The starting design is a helical minibinder of 94 residues that lies across a mostly helical surface of its target, a helicase.

Target sequence: MDEKMLTLKQESEIKEKALKLKEEKKLRKVYPMAVFGDTDCGEKEVYVAYMGEPTFPQFSKFMAASKKDEVMAMRTLARDCFLDGDRELVDNDSLFLFGLMGQLSELITTRQSVLVN

Starting binder: SRYSPDDQRLFRRIVRRFRKIRQGRMSPREMTRFLRTLSARSAADTLLPLLDREIRRTGDPRARRFRRRVRRLARAGGSQREFIALYAEIARAL

Predicted complex (target, then binder):
């Protein structure tokens, strides 16, 4: 098993930028997501995408599009929610898209998981 | 709530499927069925995370070779059927 972890410096820098984006854009929360690259292939060590919460129109667009092609719908949602960072994660990186779905499901489910409303 | 019960059920089903794919828990039959619902580009996009996960988990050079094949096929304009055939090779080898 090969587990990669962010250094303390990398983690601190990512959190600092996420906070600045949250304040600058007046958002409730910003979700930084990191993917480790293959440096043997000339990729960066770490790629980071800073994501916002899906708006209701963005989620509605995702649900409609998912009836035709669930993966393309997910890529579109990722592009819609992207605030800053390494844009190739939302344009080119399939691993990011599937990890992103896990994060977004927690946000949406938390808002909708309360059976009383 | 702004989301209908039907939309919530559909969304949970989509999330569960993507989680299974990311975790490598889809059977070959389930994956083939799913790939048939996708465009060729989306099929390629589904196969790449499976291979990236295997590369990170094991370092298996076969997984790296399959990843290159998926990327080459995508650049060559490969069809959905060709990606499904390539998936069958991947499932057998890994």

Every structure and outcome here is computed, with binding judged from models of the complex rather than measured.

The binder's first helix sets Phe11, Ile14 and Phe18 against a hydrophobic patch that includes target Phe59, Phe62, Met74 and Met101. Around this core, binder Arg17 pairs with target Glu70, binder Ser39 and Ser42 hydrogen-bond to target Asp69, and binder Asp45 pairs with target Arg75. This design is our first baseline, the best so far, on which edits are made.

With alanine in place of Tyr3 and tyrosine in place of Phe18, predicted recognition of the target is poorer than in the baseline. Alanine cannot reach target Phe56 or Gln112. The new tyrosine hydrogen-bonds to target Glu70 but leaves Val71, and the bond apparently does not repay the lost packing.

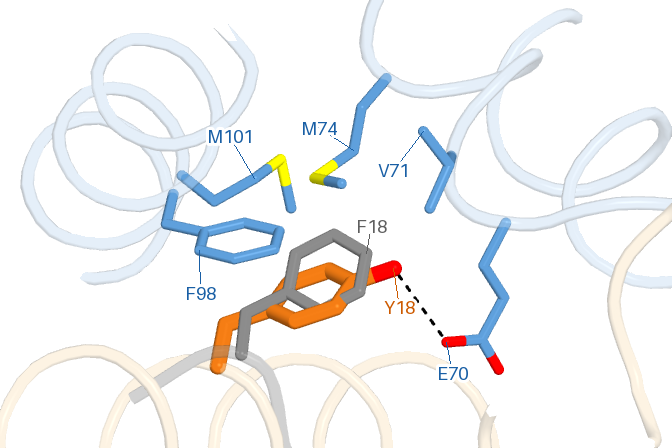
Tyrosine (new side chain, orange) in place of Phe18 (old, gray), with target Glu70, Met74 and Phe98 (blue). Each close-up shows one of several predicted models, with close polar atoms joined by dashes; the discussion ignores those that don't recur across predictions.

Compared with the baseline, the mutant carrying methionine in place of Phe18 and tyrosine in place of Leu38 shows a loss of predicted affinity. Methionine touches target Met74 and Phe98 but gives up Glu70, Val71 and Met101. The tyrosine also leaves target Val71, for Lys68 and Asp69, so both edits may thin the hydrophobic core.

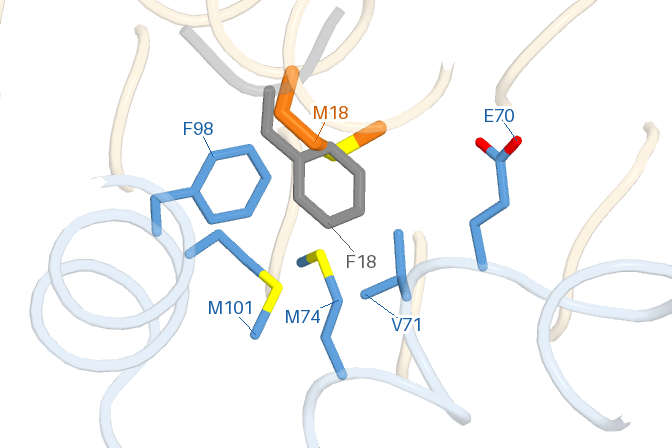
Methionine in place of Phe18, with target Val71, Met74 and Phe98.

Once we put asparagine in place of Ile14 and leucine in place of Arg22, the binder is expected to grip more loosely. Leucine keeps the contact with target Phe98, whereas the polar asparagine loses target Phe62, making it the likelier cause.

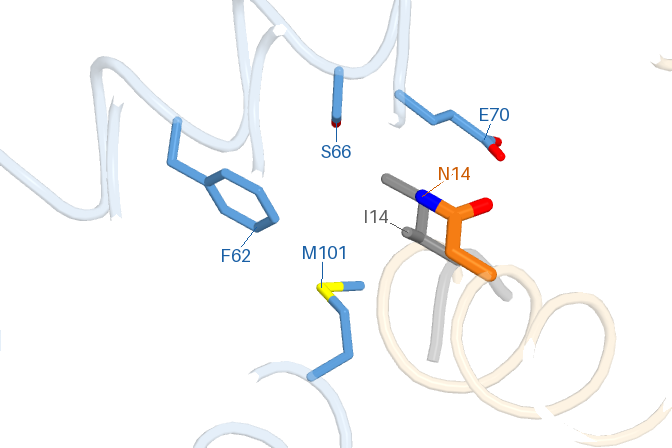
Asparagine in place of Ile14, with target Phe62 and Glu70.

If you put arginine in place of Leu10 and aspartate in place of Leu48, predicted binding goes up. Leu10 only rested against target Met63. Arginine keeps that contact, reaches target Lys67, and donates hydrogen bonds to target Ser66 and the Met63 backbone. Binder position 48 only grazes target Ser94 either way, so the arginine plausibly matters more, though it is not tested alone. Both edits enter the baseline.

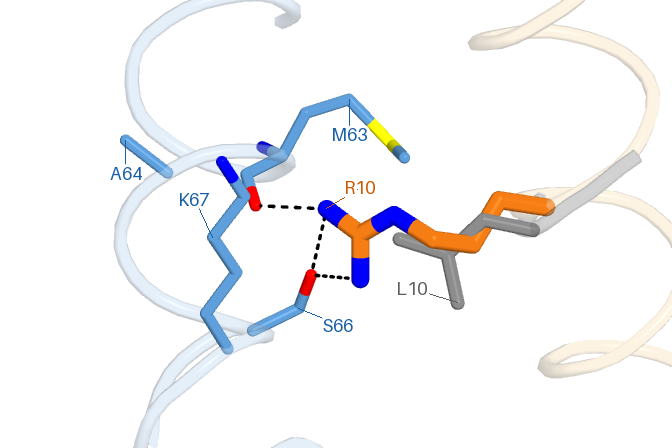
Arginine in place of Leu10, with target Met63, Ser66 and Lys67.

Lysine in place of Thr46 and methionine in place of Asp52 make the binder far inferior to the baseline in modelled binding. These third-helix positions touched target Phe98 and Leu95, respectively. A long, charged lysine may fit poorly there, but the mutant cannot be placed reliably enough to tell.

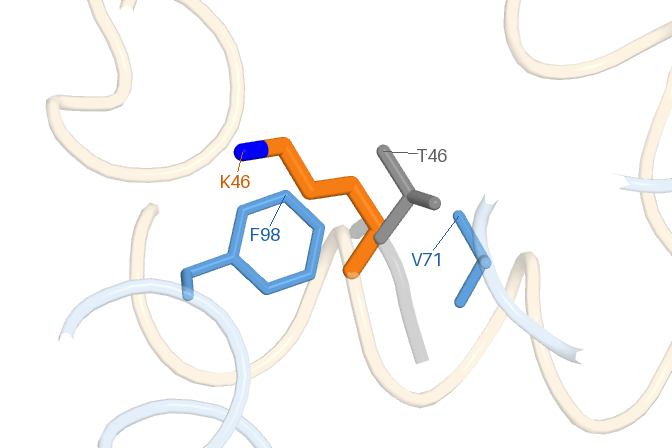
Lysine in place of Thr46, laid onto the baseline's pose, with target Val71 and Phe98.

In the mutant with leucine in place of Phe11 and lysine in place of Ser42, predicted recognition is far poorer. Phe11 spanned the target's hydrophobic patch, while Ser42 bonded to target Asp69 and the Met72 backbone. No dependable arrangement emerges, so underfilling the first site and crowding the second are only inferences.

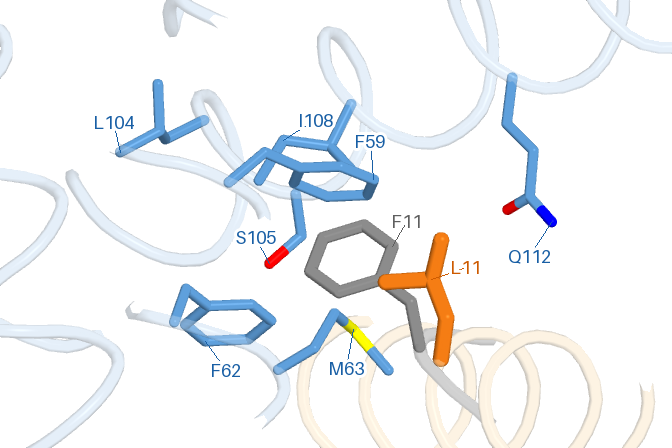
Leucine in place of Phe11, with target Phe59, Phe62 and Ile108.

The binder carrying arginine in place of Phe18 and valine in place of Leu38 shows a drop in computed affinity. Arginine still lies along target Met74, Phe98 and Met101, but both edited positions lose target Val71. A charge is probably unwelcome among these nonpolar neighbours.

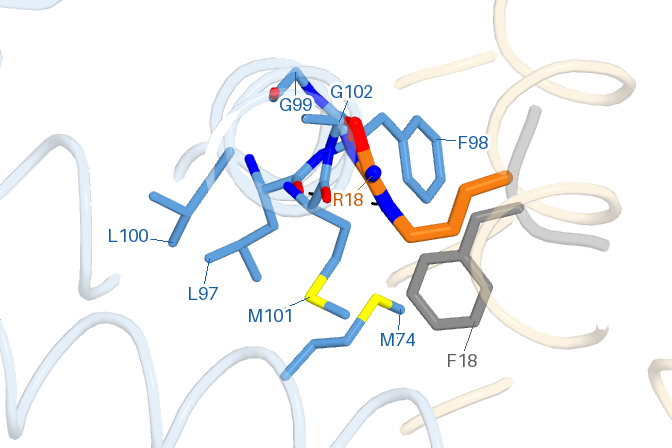
Arginine in place of Phe18, with target Met74, Phe98 and Met101.

With phenylalanine in place of Tyr3 and tyrosine in place of Phe34, the binder is expected to grip about as tightly as the baseline. The first ring still meets target Phe56 and Phe59, though no longer Ile108. The second keeps target Val71 and hydrogen-bonds to Glu70. Preserving both rings seems to preserve most of the packing, and neither edit is kept.

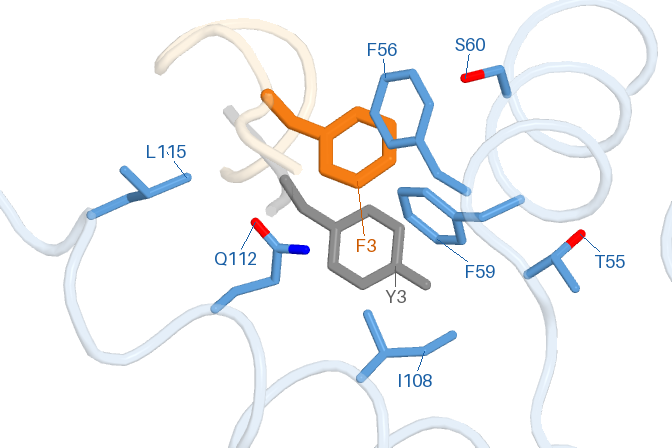
Phenylalanine in place of Tyr3, with target Phe56 and Phe59.

Put aspartate in place of Ser42 and glutamate in place of Asp48, and predicted binding falls steeply. The mutant's position on the target is uncertain. Ser42 bonded to target Asp69, which would probably repel an aspartate, whereas binder Asp48 had little contact to lose.

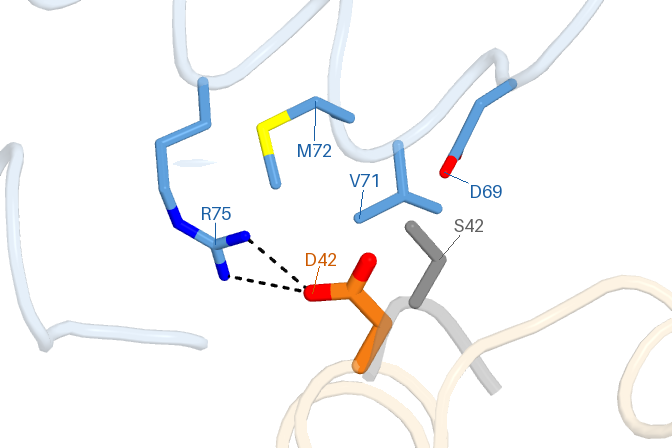
Aspartate in place of Ser42, with target Asp69 and Met72.

Glutamate in place of Ile14 and tyrosine in place of Asp48 leave the binder inferior in predicted binding. Glutamate gains a hydrogen bond to target Ser66, but loses target Phe62 and Met101 and sits near the like charge of target Glu70, apparently a poor trade. The tyrosine hardly reaches the target.

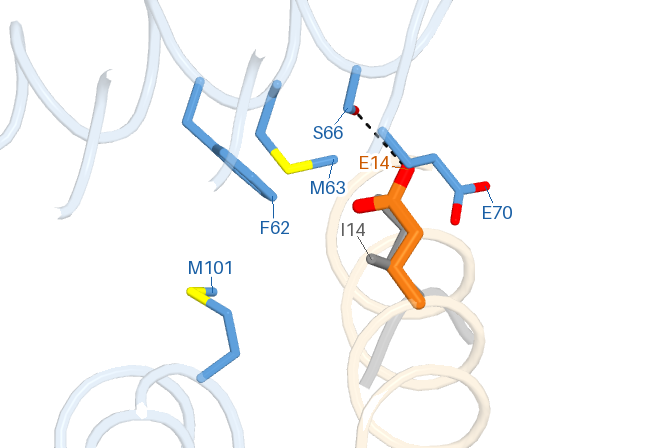
Glutamate in place of Ile14, with target Phe62, Ser66 and Glu70.

With methionine in place of Arg2 and alanine in place of Arg53, predicted recognition improves over the baseline. Arg2, in the opening loop, only brushed target Thr55 and Phe56, whereas methionine settles against the Phe56 ring, a natural partner for a flexible nonpolar chain. Binder position 53 has no lasting contact before or after, so its share is unexplained. Both edits carry forward.

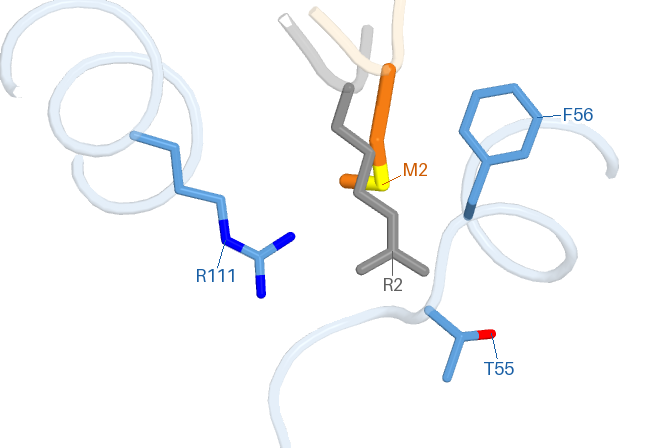
Methionine in place of Arg2, with target Thr55 and Phe56.

Against this baseline, the mutant carrying arginine in place of Phe11 and asparagine in place of Ile14 shows a large loss of predicted affinity. Of the phenylalanine's broad contacts, arginine retains only target Phe62 and Met63. Asparagine bonds to target Glu70 but leaves Phe62 and Met101. The whole binder shifts, suggesting that the hydrophobic pair helps seat it.

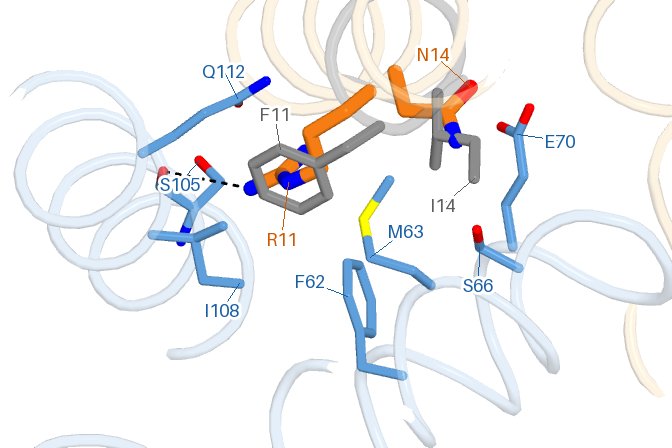
Arginine in place of Phe11 and asparagine in place of Ile14, with target Phe62, Met63 and Glu70.

Once aspartate stands in place of Arg10 and asparagine in place of Ser42, the expected grip is far looser. The model offers no trustworthy placement. Aspartate cannot donate arginine's hydrogen bonds to target Met63 and Ser66, and asparagine may be too bulky beside target Asp69.

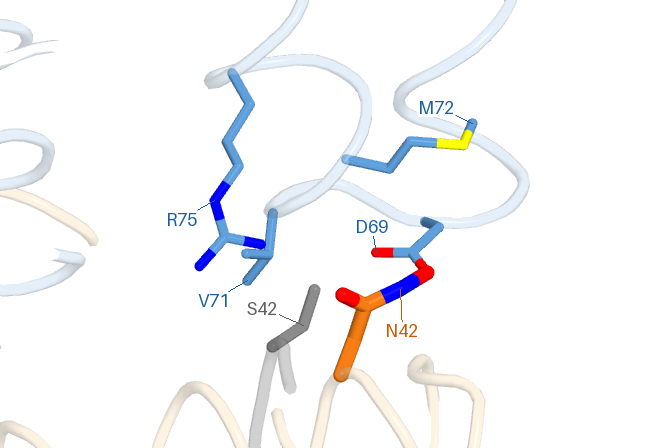
Asparagine in place of Ser42, with target Asp69, Val71 and Met72.

If you put asparagine in place of Phe34 and serine in place of Asp45, computed binding drops sharply. Asparagine, on the second helix, loses the ring's contacts with target Glu70 and Val71. Serine's backbone bonds to target Ser94, but the salt bridge to target Arg75 is gone. Either loss could dominate.

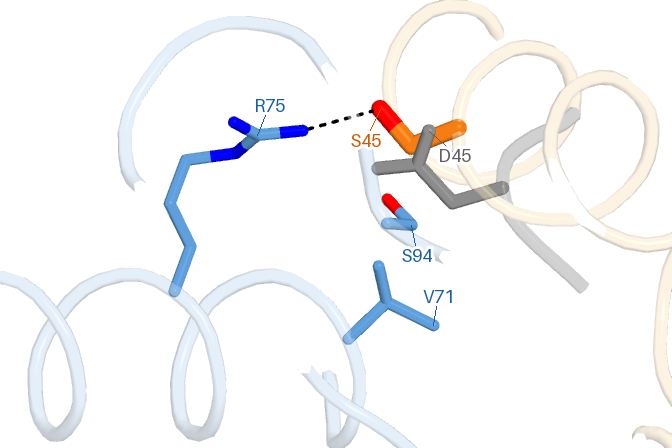
Serine in place of Asp45, with target Arg75 and Ser94.

Leucine in place of Asp48 and arginine in place of Asp52 are predicted to make an inferior binder. In the current baseline, Asp48 hydrogen-bonds to target Ser94, which leucine can only lean against. Binder position 52 touches target Leu95 either way. The missing bond may matter, as may the altered charge.

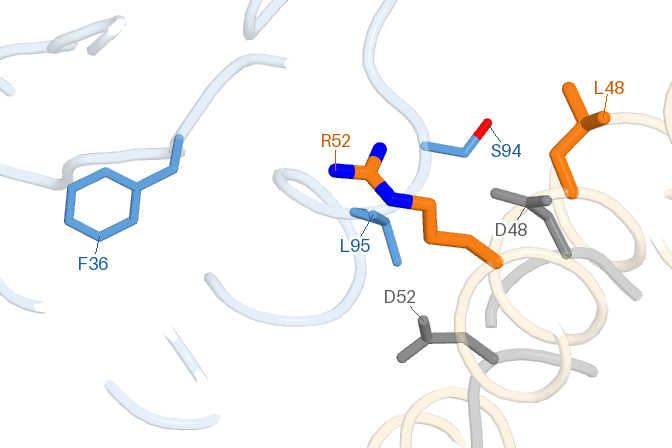
Leucine in place of Asp48 and arginine in place of Asp52, with target Ser94 and Leu95.

In the mutant with glutamate in place of Arg10 and alanine in place of Ile14, modelled recognition is poorer. Glutamate forfeits the hydrogen bonds to target Met63 and Ser66, and alanine appears too short to reach target Phe62 or Met101.

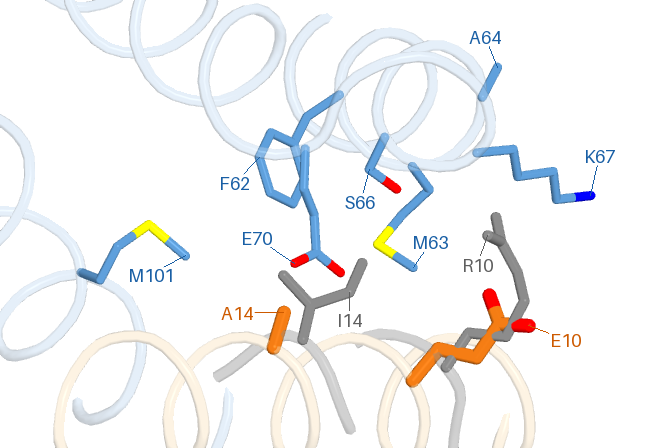
Glutamate in place of Arg10 and alanine in place of Ile14, with target Phe62, Met63 and Ser66.

The binder carrying lysine in place of Arg22 and alanine in place of Pro49 shows a gain in predicted affinity. Lysine trades arginine's packing and backbone bond at target Phe98 for contacts with Leu95 and Gly99. Alanine keeps target Phe98 and adds Ser94. Further along, binder Ala53 now meets target Leu95, and binder Arg56 bonds to the backbone of target Phe36. Removing proline may let the third helix seat better, though the edits are not separated. Both join the baseline.

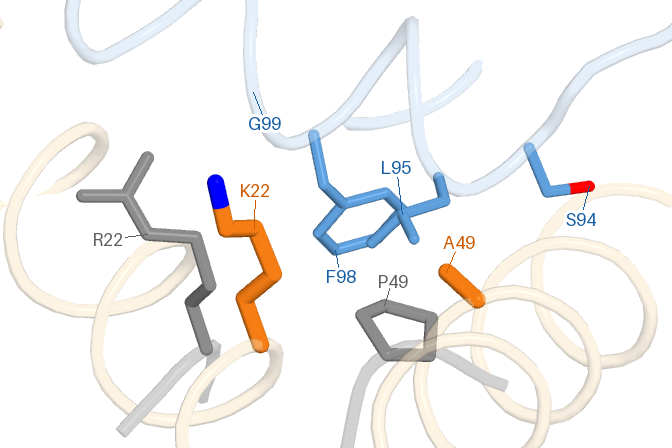
Lysine in place of Arg22 and alanine in place of Pro49, with target Ser94, Leu95 and Phe98.

With methionine in place of Gln8 and arginine in place of Phe18, the binder is expected to hold the target more loosely. Methionine exchanges a hydrogen bond to target Gln112 for packing there and on Ile108. Arginine bonds to the backbone of target Phe98 but abandons Glu70, Val71 and Met74, again suggesting that this site prefers a nonpolar ring.

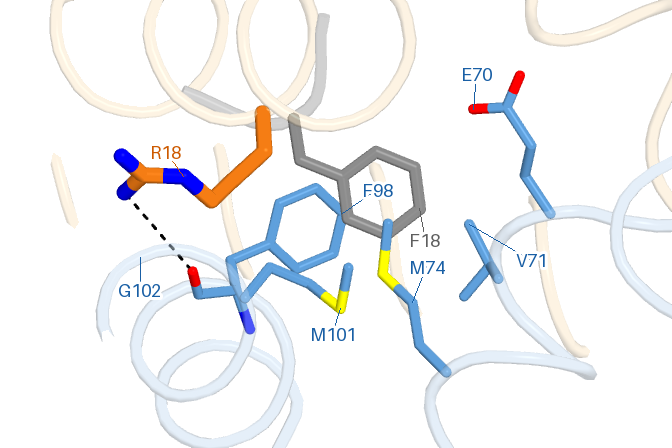
Arginine in place of Phe18, with target Val71, Met74 and Phe98.

The best design overall carries Met2, Arg10, Lys22, Asp48, Ala49 and Ala53. It is predicted to bind far better than the starting design, with a confidently modelled interface.

Final binder: SMYSPDDQRRFRRIVRRFRKIKQGRMSPREMTRFLRTLSARSAADTLDALLDAEIRRTGDPRARRFRRRVRRLARAGGSQREFIALYAEIARAL

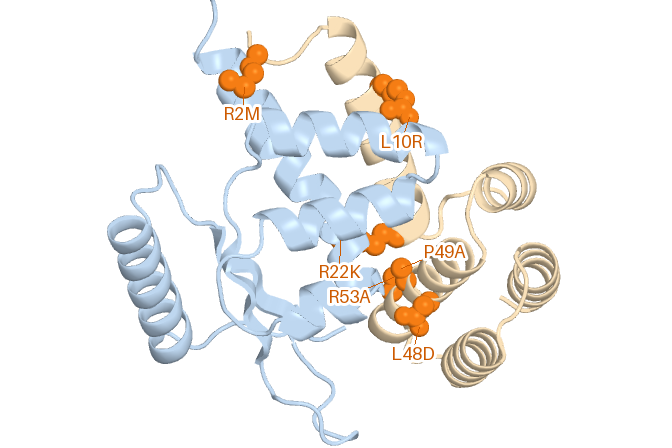
The final complex, with the target pale blue, the binder pale orange and side chains that differ from the start as orange spheres.

For this target, the predictions favor a hydrophobic core of binder Phe11, Ile14 and Phe18, flanked by aromatic rings at positions 3 and 34. Around it, they favor a small serine at binder position 42 beside target Asp69, an aspartate at 45 facing target Arg75, and an arginine at 10 reaching target Met63 and Ser66. At the edges, the preferred binder has methionine at 2 against target Phe56, with Lys22, Asp48, Ala49 and Ala53 near target Ser94 and Leu95.

Because the edits come in pairs, each single preference remains an inference. Taken together, the predictions argue against polar, charged or smaller residues in the core, even when they add a hydrogen bond, and against extra bulk or charge at binder positions 42 and 46.